Side-chain changes in a minibinder against HPr

The site on the bacterial phosphocarrier protein HPr poses a problem of mixed chemistry. Its helices expose alanine, isoleucine and methionine side chains, while histidine, serine, glutamine and lysine lie close by. A binder covering such a surface must fit the nonpolar groups and also compensate any polar group that it takes out of water.

The target sequence was: MEFNLQIQNQAGLHARPAAMFAQKASSFKSNIMIFKEGKSANAKSIISIMGLGVKKGDNLLVKIDGPDAAAAGEALKKLVMDKFGEE

The starting minibinder, 93 residues long, was: SDELIRILGERFPDLVSIFDPAMRAYALGDPEASERFVREAARRVREEGLVDRLREFRDLLRRIARATEDPGMRRRYEGAVDRVNAALRRLGQ

Folding the sequences together gives this model.
């Protein structure tokens, strides 16, 4: 399963948003990878996510493989659409 | 920069995994949860014989923080260094 995800919050995926993304991703059994500009990160690792340098307006490719991939995808889309509950 | 972060993940995948929960709780502003995860991380480091590797991991995280120009990102790497230092203190006594 894969889809594109545009980051819409002012902070991008740094500090608290990165931690929230990683925490949500970690609640699922599926393997979750995110990609930006040819670089990849394990979505369950805050350190890995921070390495991508994701800012407002950036587009990520999300690839999910596992038994709960659909639920994981919906949860991550909602989190981003809700701007991590901060805006 | 990005090269140092890639090297971190390649050389220390086990320590990244061990410390992610503590770093995540710290970033979320939950100091009690972060400290519980630091205690668990220190226990795993001792059990797996990783104390020397943990110092190398901390030193590389410091280099990443100093190389990071964005203040928000730098603070996150400094937070990660802080969590590793807390574990080292528990192990160095």
């Amino acid at each position: 399963m894969e889809f594109n995800l545009q980051i819409q919050n002012q902070a991008g995926l740094h500090a608290r948003p990165a931690a929230m993304f990683a925490q949500k991703a970690s609640s699922f059994k599926s393997n979750i990878m995110i990609f930006k500009e040819g670089k990849s990160a394990n979505a369950k690792s805050i350190i890995s996510i921070m390495g991508l340098g994701v800012k407002k307006g950036d587009n990520l490719l999300v690839k999910i493989d596992g038994p709960d991939a659909a639920a994981a995808g919906e949860a991550l889309k909602k989190l981003v659409m809700d701007k991590f509950g901060e805006e | 920069s990005d090269e140092l972060i890639r090297i971190l993940g390649e050389r220390f995948p086990d320590l990244v995994s061990i410390f992610d929960p503590a770093m995540r709780a710290y970033a979320l502003g939950d100091p009690e949860a972060s400290e519980r995860f630091v205690r668990e991380a220190a226990r795993r480091v001792r059990e797996e014989g990783l104390v020397d590797r943990l110092r190398e991991f901390r030193d590389l995280l410091r280099r990443i923080a100093r190389a990071t120009e964005d203040p928000g990102m730098r603070r996150r790497y400094e937070g990660a260094v802080d969590r590793v230092n807390a574990a080292l203190r528990r192990l160095g006594q």

Every structure and binding outcome described here was predicted by computation, and none came from an assay.

In the starting model, the binder met HPr with helices 1 and 4. Helix 1 ran from the target's Lys39 and Gly51, past Ser45, Ile46 and Ile47, to the target helix bearing Ala19, Met20, Ala22 and Gln23. Helix 4 lay against the target's His14, Ala15 and Met50. Each mutant carried one change to the binder and was compared with the running best from which it was made, initially the starting design.

1. D20T replaced Asp20 in binder helix 1, which rested against target Ser45 and hydrogen-bonded to it and to the backbone of target Ile46. The model said that D20T weakened the interface, so the starting design was kept. The mutant could not be placed reliably on HPr, leaving its contacts unknown. Threonine probably lacked the reach and charge to accept hydrogen bonds as the carboxylate had.

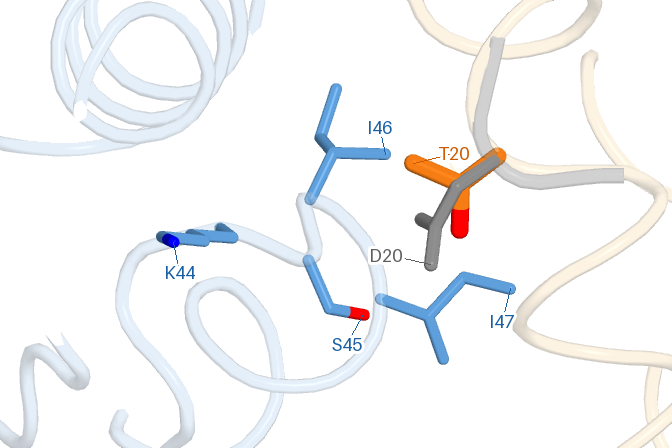
D20T laid onto the earlier design's pose, with the old side chain gray, the new one orange and target Lys44, Ser45, Ile46 and Ile47 blue. Each close-up shows one of several predicted models, with close polar atoms joined by dashes; the text follows the consensus of the predictions, so the two can differ.

2. R76A shortened Arg76 in binder helix 4, which lay against target Ala15 and Met50. The mutant's predicted affinity for HPr increased greatly, and it became the running best. Ala76 touched the same residues. A methyl group apparently sufficed for these nonpolar partners, without the cost of fitting a long, flexible, charged side chain beside them.

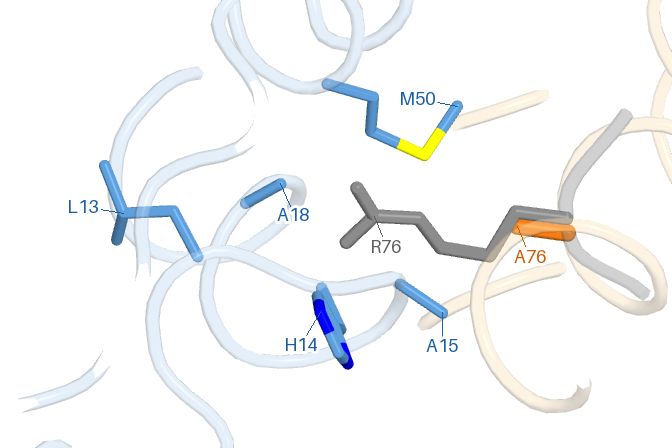
R76A beside target Leu13, His14, Ala15, Ala18 and Met50.

3. L61M altered Leu61 in binder helix 3, which only grazed target Ile47. Against the running best, L61M was predicted to leave binding about the same, and it was not kept. Met61 had no lasting contact with HPr. Elsewhere, binder Val16 met target Ile47, binder Asp20 hydrogen-bonded to that residue's backbone, and binder Ala27 met target Ala15, while binder Met73 left target His14 and Met50. These shifts may have offset one another.

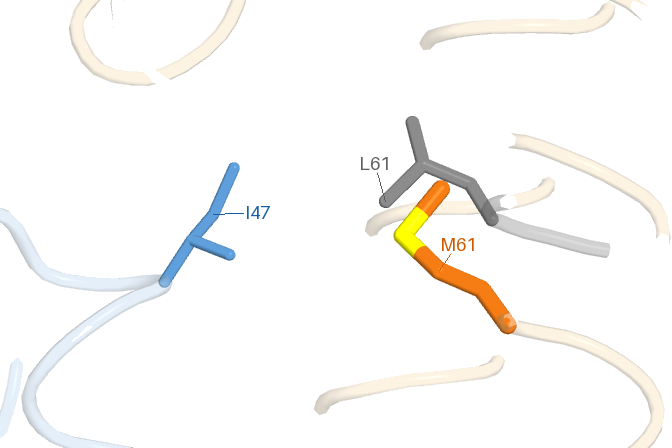
L61M shown with target Ile47.

4. D20W put tryptophan in place of binder Asp20, the hydrogen-bond partner of target Ser45 and the Ile46 backbone. As a result, much of the computed affinity was lost, and the change was dropped. No dependable bound arrangement emerged. An indole ring cannot accept hydrogen bonds as a carboxylate does, and its bulk may have added to the penalty.

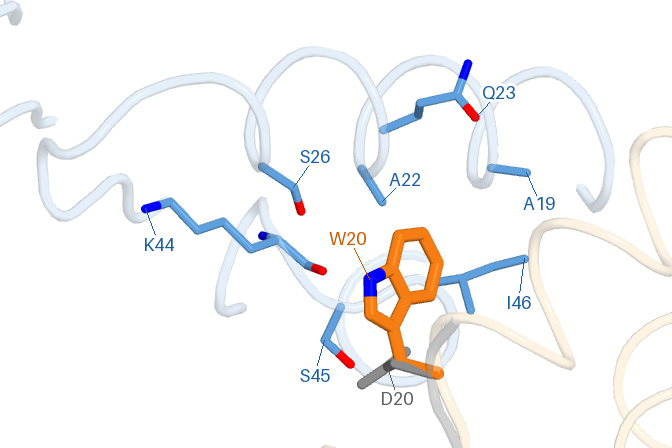
D20W laid onto the earlier design's pose, near target Ala19, Ala22, Gln23, Ser45 and Ile46.

5. D70T changed Asp70, a binder loop residue that brushed target His14. In the model, D70T left the interface about as strong as before, and the running best stood. Thr70 settled against His14, and binder Val16 gained contact with target Ile47. The added contacts brought no evident benefit, perhaps because they buried little surface.

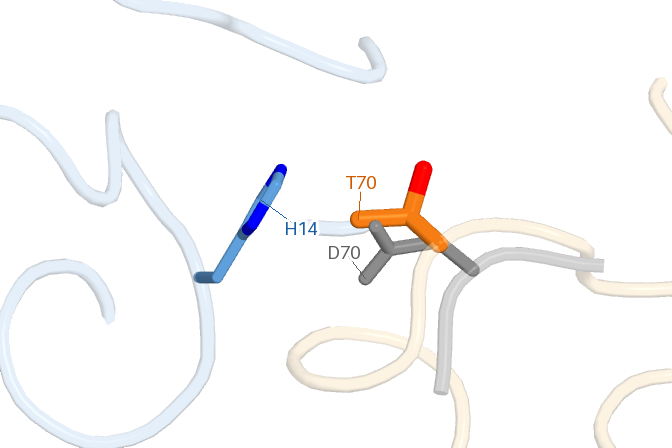
D70T shown with target His14.

6. D20G removed the side chain with which binder Asp20 engaged target Ser45 and the Ile46 backbone. The mutant's modelled affinity decreased sharply, so aspartate stayed. Gly20 made only glancing contact with Ile46, and the hydrogen bonds were gone. Binder Val16 and Ala27 gained contacts with target Ile47 and Ala15, respectively, and binder Tyr77 hydrogen-bonded to the backbone of target Gly51, but these did not compensate. Since small, medium and large replacements all fared worse, the likely common cause was loss of the carboxylate. Glycine may also have loosened the helix.

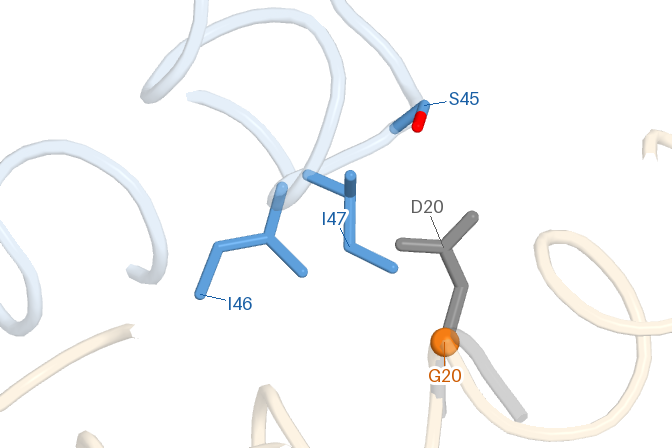
D20G beside target Ser45, Ile46 and Ile47.

7. D2S replaced Asp2, at the start of binder helix 1, which formed a salt bridge with Lys39 on a target strand. The mutant was predicted to bind about as well as the running best and was not carried forward. Ser2 hydrogen-bonded to the same lysine. Exposed salt bridges are screened by water, which may explain why a neutral partner served equally well.

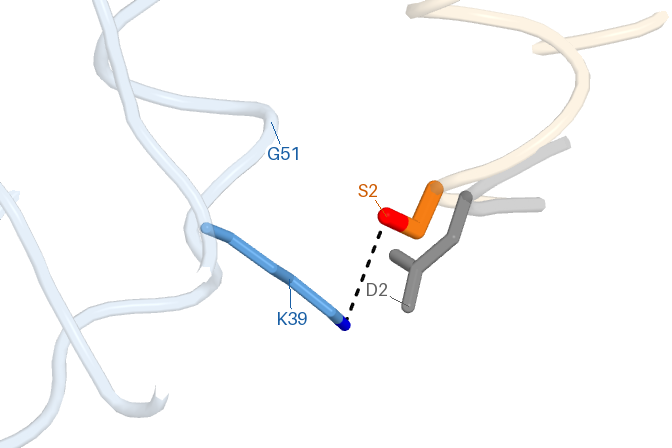
D2S shown with target Lys39 and Gly51.

8. R24I changed Arg24 in binder helix 1, which stretched across target Ala19, Ala22, Gln23 and Ile46. With this change, predicted affinity was gained, and R24I joined R76A in the running best. Ile24 touched only Ala22 and Ile46 of that group. A more compact side chain probably fitted this largely nonpolar patch at lower cost, and removing a positive charge may also have helped.

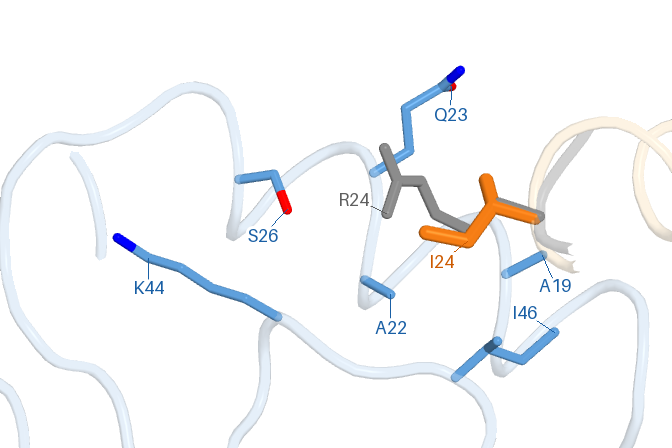
R24I among target Ala19, Ala22, Gln23, Lys44 and Ile46.

9. Y77W exchanged the aromatic ring of Tyr77 in binder helix 4, which leaned on target Met50. The model said that Y77W strengthened the interface greatly, and it was added to the running best. Trp77 covered target Ile47 and Gly51 as well as Met50. Binder Asp20 gained a hydrogen bond to the backbone of target Ile47, and binder Met23 met target Ile46 and Met50, although binder Leu28 left target Met20. Glycine leaves a hollow on a helix surface, and the broader indole plausibly filled the one at Gly51 while helping helix 1 to settle.

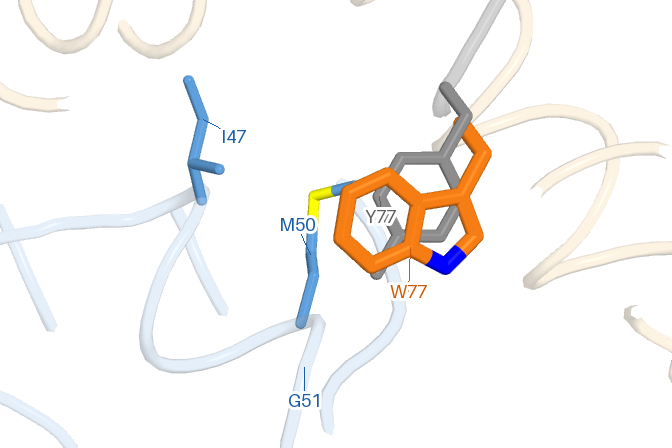
Y77W beside target Ile47, Met50 and Gly51.

10. I24Q put a polar amide in place of binder Ile24, which sat against target Ala22 and Ile46. The mutant's computed affinity was roughly maintained, and isoleucine was retained. Gln24 lay instead against target Ala19 and Gln23 and hydrogen-bonded to the Ala19 backbone. One set of interactions seemed to substitute for the other, suggesting that this position did not have to be hydrophobic.

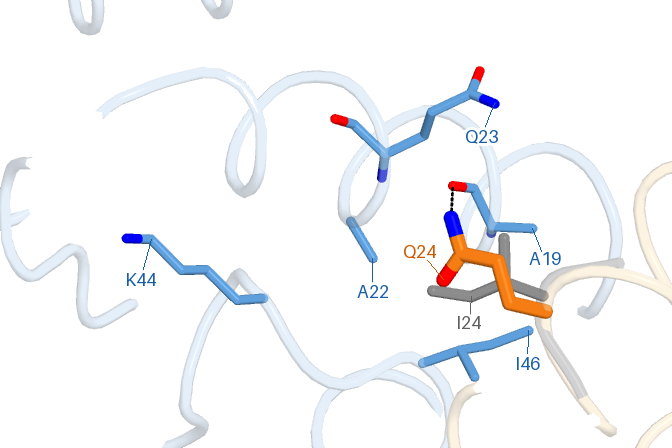
I24Q among target Ala19, Ala22, Gln23 and Ile46.

11. L8W enlarged Leu8 in binder helix 1, which scarcely reached target Ile47. Against the running best, L8W was predicted to make a poorer binder, and it was set aside. Trp8 pressed against target Ile47 and Ser48, so the contacts alone did not explain the decline. The large ring may have crowded its neighbours.

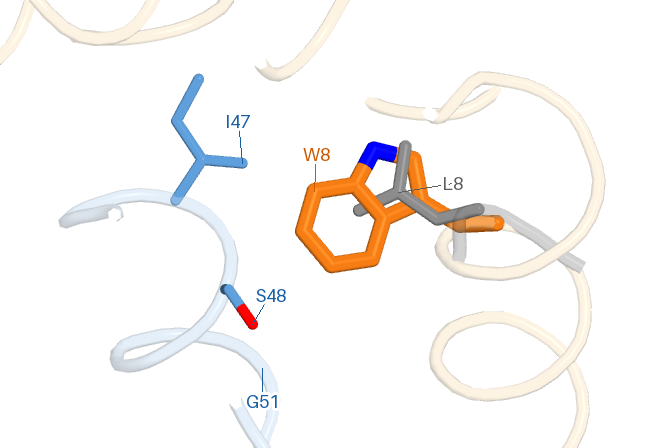
L8W beside target Ile47, Ser48 and Gly51.

12. I24F introduced an aromatic ring where binder Ile24 met target Ala22 and Ile46. As a result, modelled affinity was lost, and Ile24 stayed. Phe24 kept those partners and added target Ala19 and Gln23, the same spread that arginine had covered. Both large residues ranked below isoleucine, which suggested limited room here, however many residues a side chain touched.

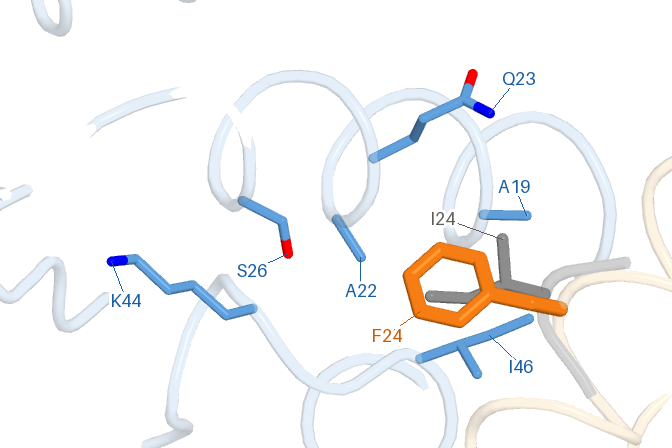
I24F among target Ala19, Ala22, Gln23 and Ile46.

13. D70E lengthened the binder's loop residue Asp70, which in the running best now hydrogen-bonded to target His14. According to the model, the interface kept about the same strength, and the change was not adopted. Glu70 only skimmed His14. The hydrogen bond was probably worth little, as is common where water can take a partner's place.

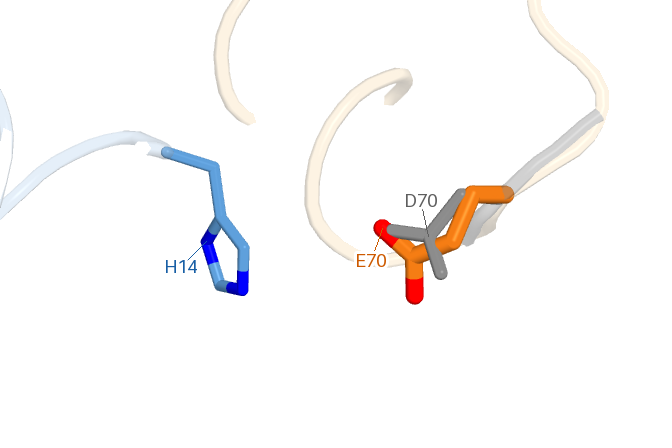
D70E shown with target His14.

14. I5E placed a charge at Ile5 in binder helix 1, which rested on target Gly51. The mutant's predicted affinity held about level, leaving the running best as it was. Glu5 still lay on Gly51. Its methylene groups may have supplied the contact while the carboxylate remained in water.

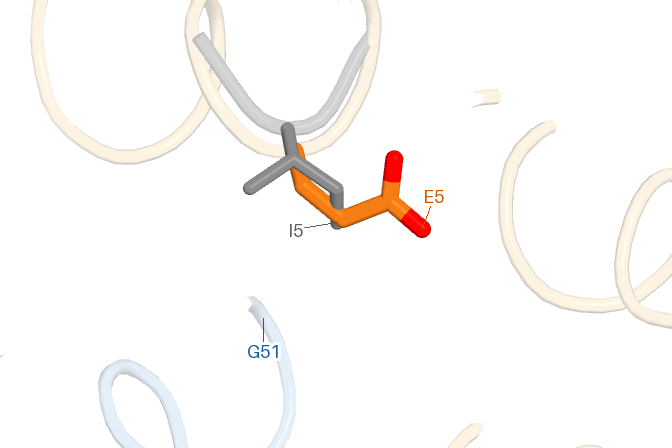
I5E shown with target Gly51.

15. A27M extended Ala27 in binder helix 1, which touched target Ala15. Compared with the running best, the mutant was expected to bind much the same, and alanine was kept. Met27 reached target Ile46 as well as Ala15. Meanwhile, binder Met73 traded target Met50 for Gly53, binder Asp70 lost its hydrogen bond to target His14, and binder Ala76 parted from target Ala15. The longer side chain seemed to gain its contact at the expense of helix 4 and the adjoining loop.

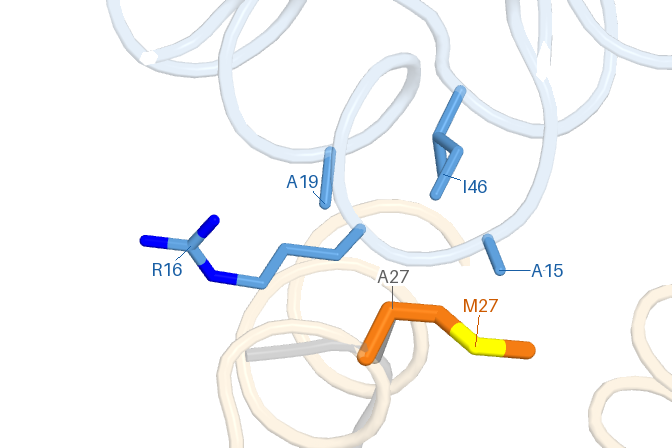
A27M among target Ala15, Arg16, Ala19 and Ile46.

16. F19D substituted a short acid for Phe19 in binder helix 1, which had only marginal contact with target Ile47. The change cost a great deal of predicted affinity and was discarded. The model gave no trustworthy placement of the mutant, and so slight an original contact could not explain the loss. Phe19 may have supported the binder's own core, where a charge would be costly, and so held the neighbouring Asp20 in position.

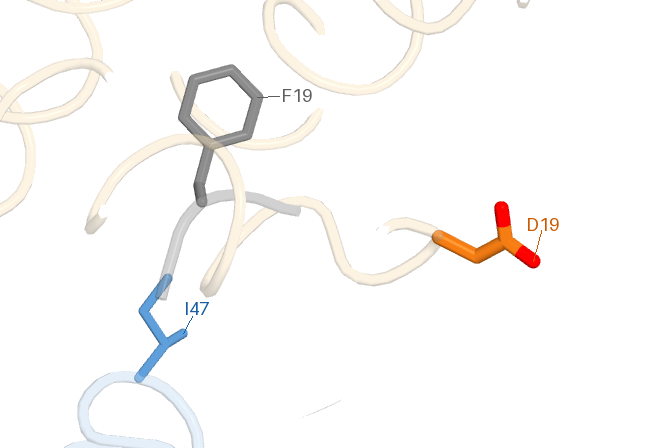
F19D laid onto the earlier design's pose, with target Ile47.

17. D70S removed the charge of binder Asp70, the loop's hydrogen-bond partner for target His14. The model said that D70S left the strength of the interface essentially intact, and the running best stood. Ser70 made no persistent contact with HPr. With threonine, glutamate and serine all tolerated, this position appeared to contribute little.

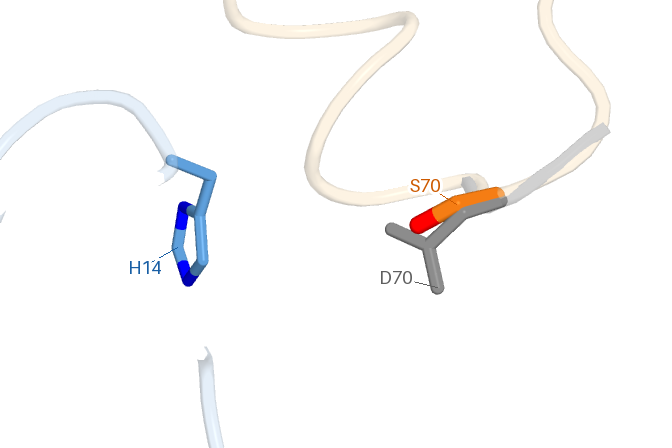
D70S shown with target His14.

18. I24E placed an acid where binder Ile24 contacted target Ala22 and Ile46. Computed affinity was neither clearly gained nor lost, and isoleucine remained. Glu24 lay against target Ala19 and Gln23, much as glutamine had. Across the residues tried here, moderate size seemed to matter more than polarity.

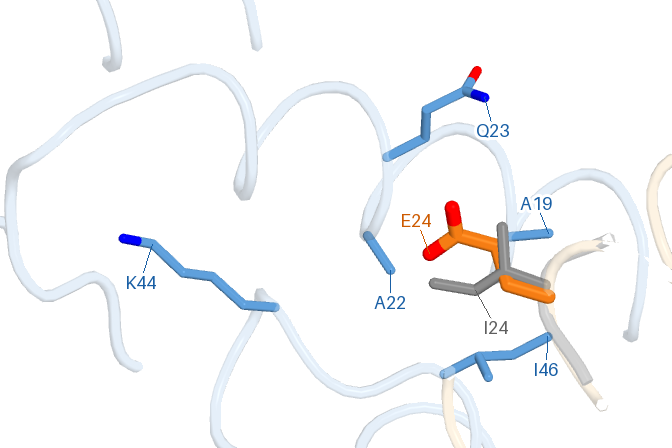
I24E among target Ala19, Ala22, Gln23, Lys44 and Ile46.

The best design overall carried R24I, R76A and Y77W. It was predicted to bind far better than the starting design, and its interface was modelled with confidence.

Its sequence was: SDELIRILGERFPDLVSIFDPAMIAYALGDPEASERFVREAARRVREEGLVDRLREFRDLLRRIARATEDPGMRRAWEGAVDRVNAALRRLGQ

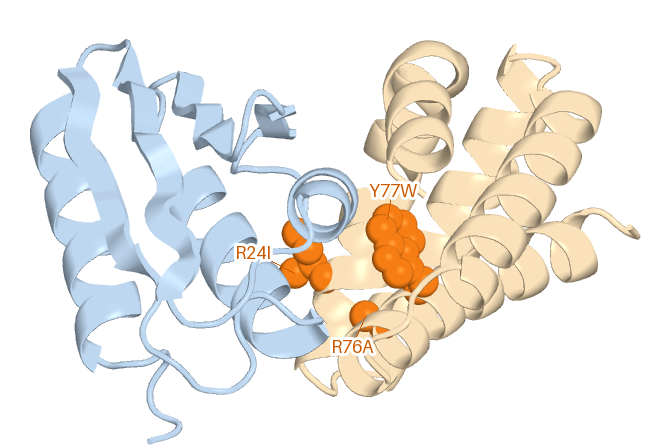
The whole final complex, with HPr pale blue, the binder pale orange and the side chains changed by R24I, R76A and Y77W as orange spheres.

Against HPr, the predictions favored a polar anchor surrounded by closely fitted nonpolar side chains. The anchor was binder Asp20, hydrogen-bonded to target Ser45 and the backbone of Ile46 and Ile47. On binder helix 4, they favored a broad tryptophan at position 77, over target Ile47, Met50 and Gly51, and a small alanine at position 76, against target Ala15 and Met50. Binder position 24 suited a medium-sized residue, with isoleucine, glutamine and glutamate about equal. Binder Val16, Met23, Leu28 and Met73 added nonpolar contacts, although no alternatives were tried there.

The predictions argued against replacing the binder's Asp20, putting an acid in place of its Phe19, or using arginine at 76, arginine or phenylalanine at 24, or tryptophan at 8. Binder positions 2, 5, 27, 61 and 70 tolerated the changes tried. Extra contacts alone were a poor guide to predicted affinity, which seemed to depend more on matching each side chain's size and chemistry to its surroundings.